# Side-chain swaps in a minibinder against a FeoA-like domain

The target is the ferrous iron transporter FeoA-like domain-containing protein from an unclassified Alkalinema.

Target sequence: MTDLLYPLKQLKVGERAVIAKLHQANDYTHRKLKTLGLTLGKTITLEQGFPRYIIRLGQNRIPLSAELLAVVSVRITNRPS

Starting binder sequence: MPTLAELLRRVTNPEYRRFARRLVRALLRGDERRFRRIAREFERVYDREFGGEGGDVEPLSAEERRADVAAFLRYLRELARARRRAR

In silico complex, binder last:
């Protein structure tokens, strides 16, 4: 398996991933990511894609706006190839 | 003739699926008052979870939360309608 980065929006329900890149965004978006704990190296799991993308980070369930989805790229750790 | 569980496969969250089952049952009975009551319960749960509890920054705006709830309820109304036609 290669070290491919995927936009967070490409994660499927049940997949586990590590936040590997945070793309450039305005100050509000970066502040929101920091407040939510979405930083490099964090492990997340996609729990839901409808009606809202919701990820799990530790004990927290975090809903994601389209703006946040666009900023985060991940390396998927449990996707079969 | 898919079961209710199969129809609700898109709703992966177990708590939301429990709400969805209750909502669809109310729709199939034509019990609009019960549907609205359960819908308000779901909205309160959604607001508590994503409406800024425990912090200064709301994870979702009120407008976003309302849109999410509306999309969820619309989906369930469509499922209920489809199930009635299959009978």
């Amino acid at each position: 398996m290669t070290d491919l980065l995927y936009p967070l929006k490409q994660l499927k329900v049940g997949e586990r991933a590590v936040i590997a890149k945070l793309h450039q965004a305005n100050d509000y978006t970066h502040r929101k990511l920091k407040t939510l704990g979405l930083t490099l190296g964090k492990t997340i799991t996609l729990e839901q894609g409808f009606p809202r993308y919701i990820i799990r980070l530790g004990q927290n369930r975090i809903p994601l706006s389209a703006e946040l989805l666009a900023v985060v790229s991940v390396r998927i750790t449990n996707r079969p190839s | 003739m898919p079961t209710l569980a199969e129809l609700l496969r898109r709703v992966t969250n177990p708590e939301y699926r429990r709400f969805a089952r209750r909502l669809v049952r109310a729709l199939l009975r034509g019990d609009e008052r019960r549907f609205r009551r359960i819908a308000r319960e779901f909205e309160r749960v959604y607001d508590r979870e994503f409406g800024g509890e425990g912090g200064d920054v709301e994870p979702l705006s009120a407008e976003e939360r309302r849109a999410d709830v509306a999309a969820f309820l619309r989906y369930l109304r469509e499922l209920a309608r489809a199930r009635r036609r299959a009978r």

All structures and binding effects here, however plausible, are computed rather than measured.

## 1. N13D and L60V

With the binder loop swaps N13D and L60V, predicted affinity is essentially unchanged. N13 only grazes target Q48 and R61, whereas the acidic D13 forms a salt bridge with R61. V60 keeps leucine's contact with target P63 and adds target R52. These additions bring no net gain, and the starting design remains the parent sequence.

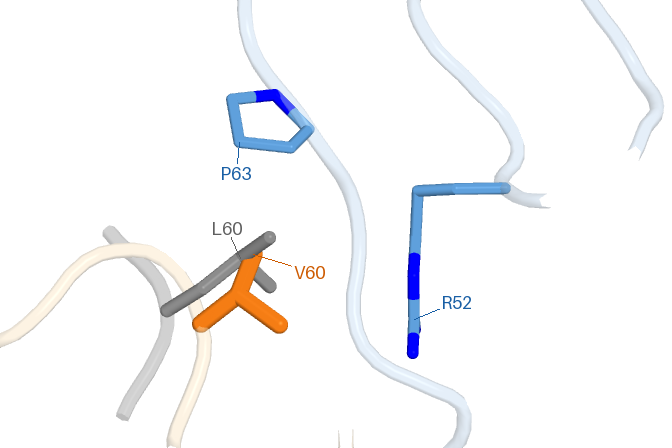
L60V near target R52 and P63, with the old side chain gray, the new one orange and target residues blue. Only one of the repeated predictions is pictured each time, with dashes for its possible hydrogen bonds; only those that persist from model to model count as bonds in the text.

## 2. F50Y and L60E

The candidate with F50Y in helix 3 and L60E in the loop ranks far lower. Binder F50 originally rests against target I54 and P63, and L60 against P63. No reliable pose emerges, though a hydroxyl and a charge may suit this nonpolar patch poorly.

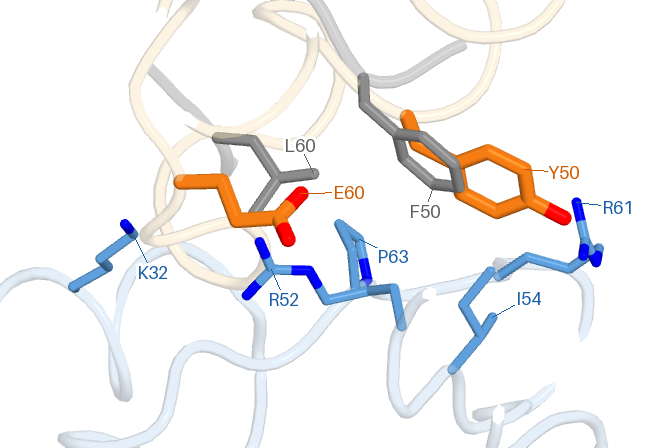
F50Y and L60E laid onto the earlier pose, near target R52, I54 and P63.

## 3. F50V and P59L

F50V and the loop swap P59L are together predicted to stabilize the complex. The smaller V50 gives up target I54 but retains P63. L59 keeps proline's contact with P63, reaches target L36 and hydrogen-bonds to the backbone at target K32, while binder L60 gains target S65. The loop's wider grip may explain the gain, although neither swap is tested alone. This candidate becomes the parent sequence.

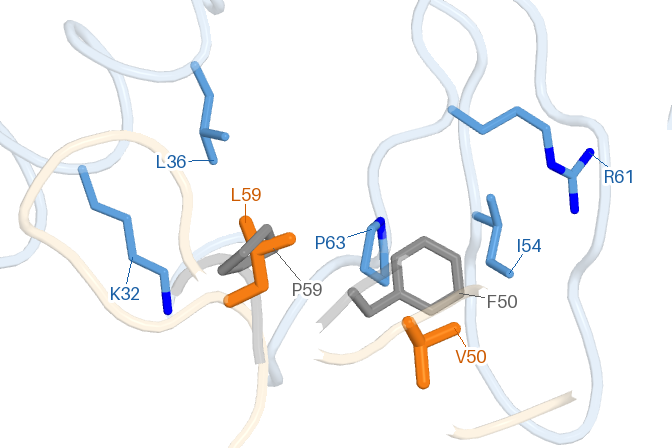
P59L and F50V near target K32, L36, I54 and P63.

## 4. E64Y and F72A

Combining E64Y and F72A, both in helix 4, is computed to be strongly unfavorable. In the parent sequence, E64 skims target R52, S65 and A66, and F72 lies against target P51. The candidate has no dependable pose, so added bulk at 64 and the lost ring at 72 both remain possible causes.

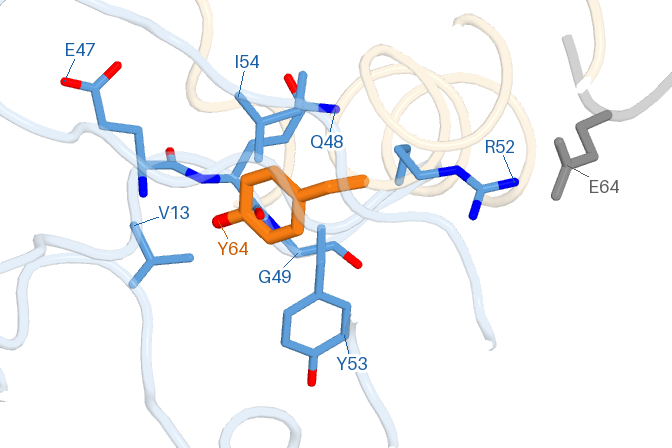
E64Y laid onto the earlier pose, with target residues including R52, Y53 and I54.

## 5. E63A and L76A

The helix 4 swaps E63A and L76A give a candidate that is superior by the score. Neither position holds a steady target contact before or after. Elsewhere, binder A71 gains target F50, and binder F72 leaves target P51. Alanine favors helices and may let this one settle differently, but the contacts offer no firm explanation. Both swaps join the parent sequence.

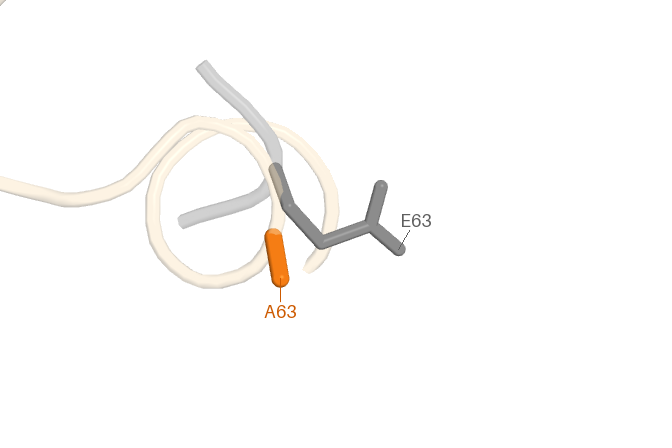
E63A, with no target residue close enough to draw.

## 6. Y46S and Y75I

Predicted affinity falls sharply with Y46S in helix 3 and Y75I in helix 4. Y46 covers target P51, whereas the small S46 instead makes a backbone hydrogen bond with target R52. I75 still meets target F50, as the tyrosine does. The pose shifts, and binder V57 and E58 lose target K32, suggesting that one or both rings help seat the binder.

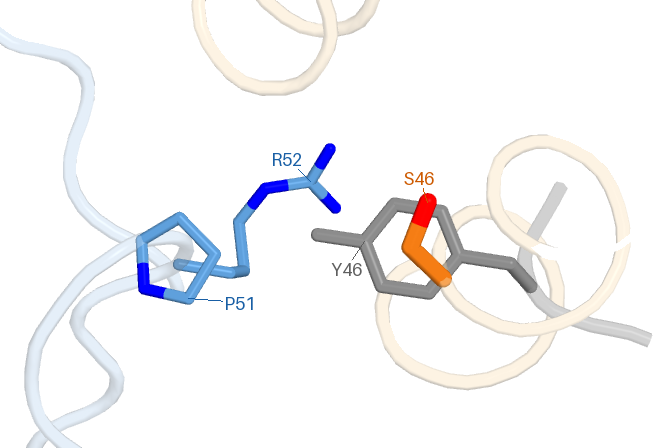
Y46S near target P51 and R52.

## 7. N13S and D68S

The loop swap N13S, paired with D68S in helix 4, is greatly inferior by the score. N13 only brushes target Q48, but D68 sits against target P51 and R52 and forms a salt bridge with the arginine. Neutral serine cannot replace that charge pairing, the likelier cause, although the candidate yields no trustworthy pose.

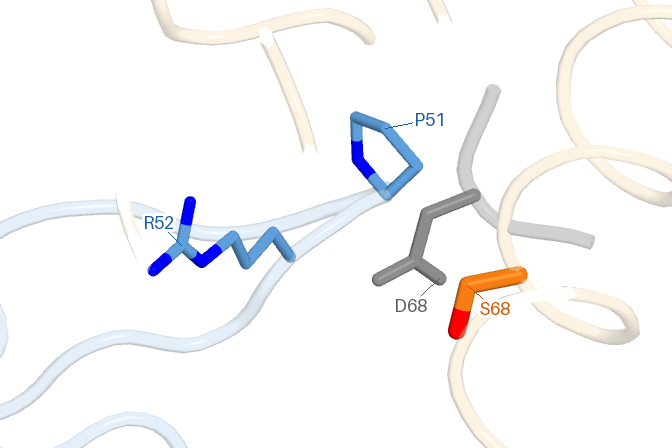
D68S near target P51 and R52.

## 8. L59F and E64F

L59F and E64F are predicted to destabilize the complex severely. In the parent sequence, L59 contacts target K32, L36 and P63, while E64 now lies against target S65 and hydrogen-bonds to the backbone of target A66. Phenylalanine cannot make that side-chain bond and may crowd either site, but the candidate's placement is unresolved.

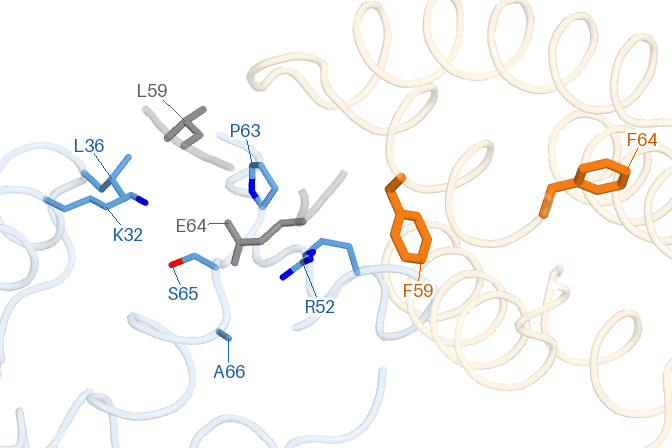
L59F and E64F laid onto the earlier pose, near target L36, P63, S65 and A66.

## 9. V50I and E64Y

With V50I and E64Y, the candidate ranks far lower and has no well-defined pose. V50 touches target P63, and isoleucine adds just one carbon where the starting design accommodates phenylalanine. Suspicion therefore leans toward replacing E64, beside target S65 and A66, with a large ring.

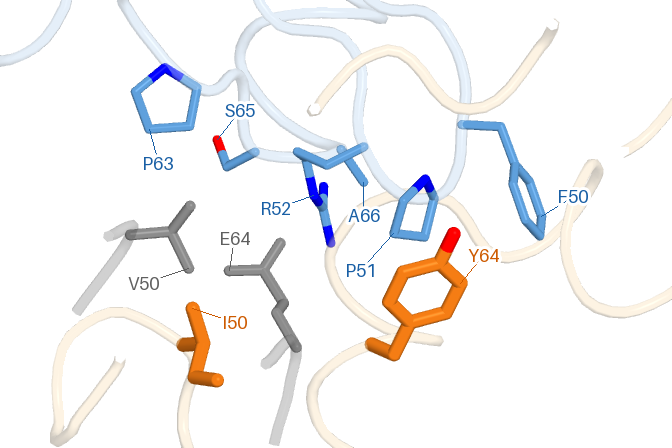
E64Y and V50I laid onto the earlier pose, near target P63, S65 and A66.

## 10. E58L and E64A

The loop swap E58L together with E64A is computed to be highly unfavorable. E58 makes a backbone hydrogen bond with target K32, and E64 bonds to target A66. The model cannot place the candidate reliably. Alanine is small, so crowding at 64 cannot explain this result; losing one or both acidic side chains might.

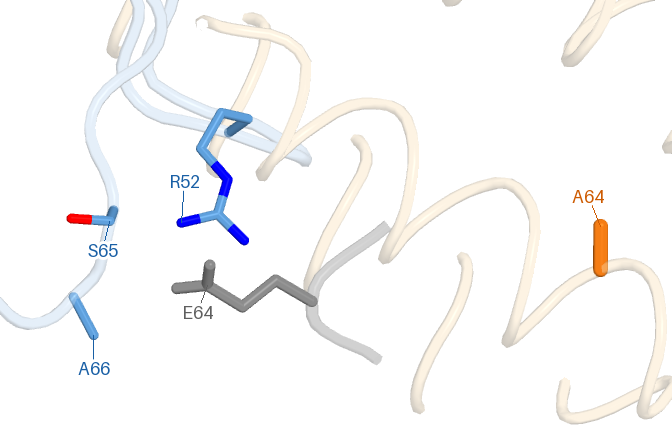
E64A laid onto the earlier pose, near target R52, S65 and A66.

## 11. E58N and L60M

Predicted affinity falls steeply with E58N and L60M. N58 trades the bond with target K32 for a glancing contact, and M60 keeps target S65 but loses R52 and P63. Target R52 changes partners, meeting binder Y46 and forming a salt bridge with binder E49, while binder D68 loses both R52 and target P51. The substitute pairing appears not to compensate.

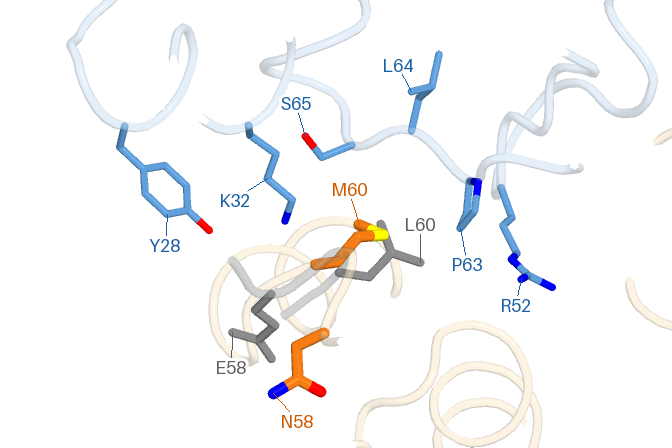
L60M and E58N near target K32, R52, P63 and S65.

## 12. Y46Q and L59E

Y46Q with L59E is far inferior by the score. Q46 leaves target P51 to touch and hydrogen-bond with target R52. The charged E59 keeps none of leucine's contacts with target K32, L36 and P63. The pose shifts, binder F72 regains P51, and binder V57 and E58 lose K32. As with serine, a hydrogen bond from position 46 seems a poor exchange for the ring, though both candidates carry a second swap.

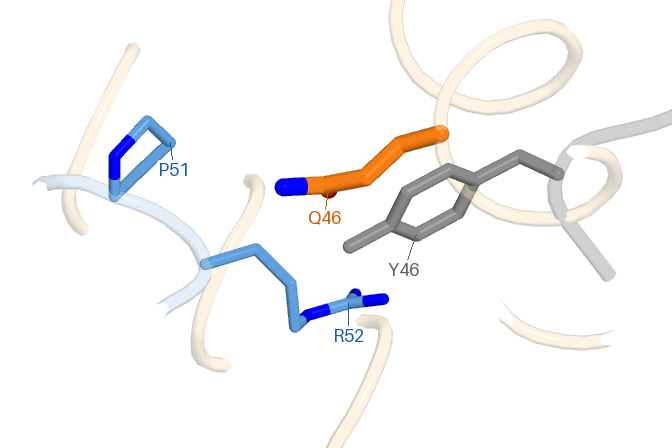
Y46Q near target P51 and R52.

## 13. M1G and L8E

Predicted affinity rises with M1G at the N-terminus and L8E in helix 1. Neither position contacts the target consistently in either design, so contacts do not explain the gain. Removing hydrophobic side chains may act indirectly through the binder's own fold. This candidate becomes the parent sequence.

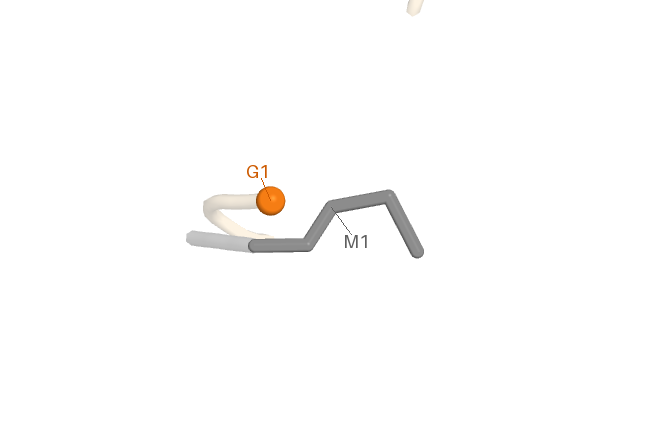
M1G, with no target residue near enough to show.

## 14. E64N and F72Y

The candidate carrying E64N and F72Y ranks lower. Here E64 only skirts target R52, S65 and A66, and the shorter, neutral N64 grazes R52 alone. F72 lightly touches target F50, whereas Y72 settles on target P51. That contact may fail to offset the lost charge near R52.

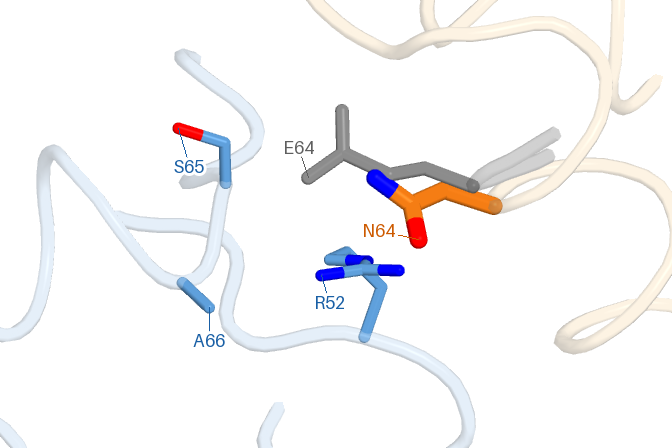
E64N near target R52, S65 and A66.

## 15. E58R and L60F

E58R and L60F are predicted to destabilize the complex greatly. R58 loses the bond with target K32 and merely brushes target Y28. F60 retains target R52, P63 and S65 and adds L64. With those contacts preserved, a positive charge near the lysine is a plausible cause, though the ring may also fit poorly.

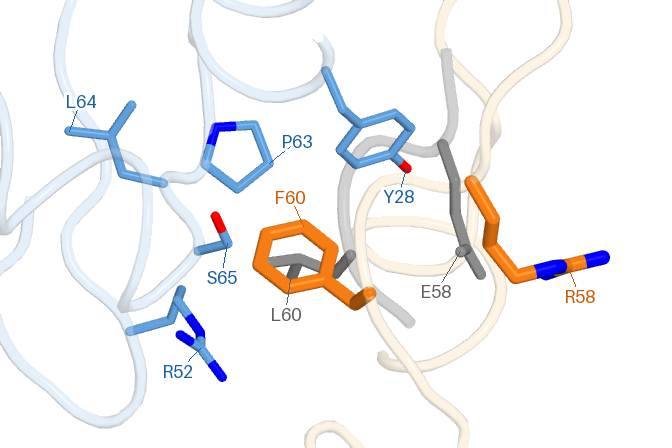
L60F and E58R near target Y28, R52, P63, L64 and S65.

## 16. L60I and E64K

With L60I and E64K, the candidate ranks much lower. I60 keeps leucine's partners and adds target L64. K64 exchanges glutamate's faint contacts for a salt bridge with target E67, while binder V57 loses target K32. The new contacts may come at the expense of the loop's seating.

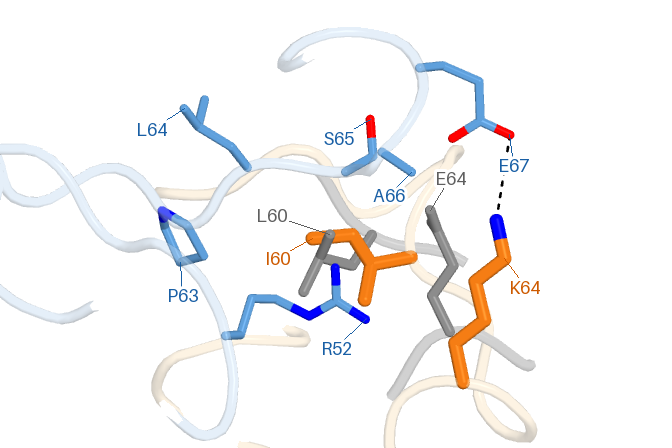
L60I and E64K near target R52, P63, L64 and E67.

## Final design and the target's preferences

The best design is candidate 13, which carries M1G, L8E, F50V, P59L, E63A and L76A. It ranks far higher than the start, and its interface is predicted with confidence.

Final binder sequence: GPTLAELERRVTNPEYRRFARRLVRALLRGDERRFRRIAREFERVYDREVGGEGGDVELLSAAERRADVAAFLRYARELARARRRAR

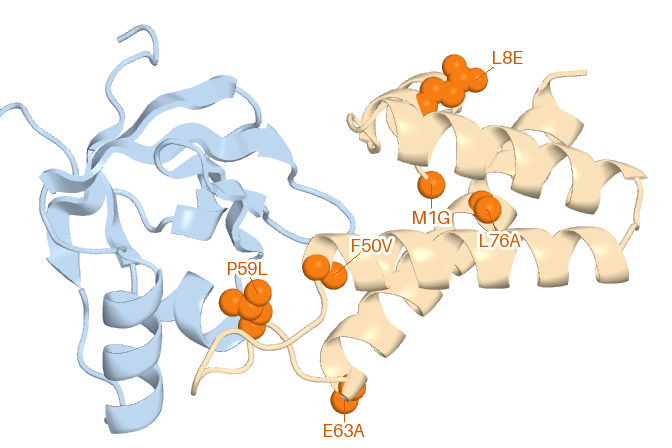
The final complex, with the target pale blue, the binder pale orange and side chains that differ from the start as orange spheres.

The predictions favor nonpolar cover over two target patches. Target P63 takes aliphatic side chains from binder V50, L59 and L60. Target F50 is enclosed by binder R10, V11, A71 and Y75, and the adjacent P51 meets the rings of binder Y16 and Y46. At the edges, binder T12 touches target V13, Y16 touches target Q48, and V57 rests on target K32 and T35.

They also favor acidic residues near the target's basic ones: D68 paired with R52, and E58 with its backbone bond to K32. Binder E64 appears worth keeping despite its light contacts, since every candidate replacing it ranks lower. Valine is tolerated at binder position 60 in the starting context, but no candidate altering that leucine gains.

The changes to avoid, by these predictions, are charges at binder positions 59 and 60, small or flexible polar residues in place of Y46, and loss of the acids at 58, 64 and 68. Because all swaps come in pairs, these preferences remain inferences. An added salt bridge does not guarantee a higher rank, and positions away from the interface can matter.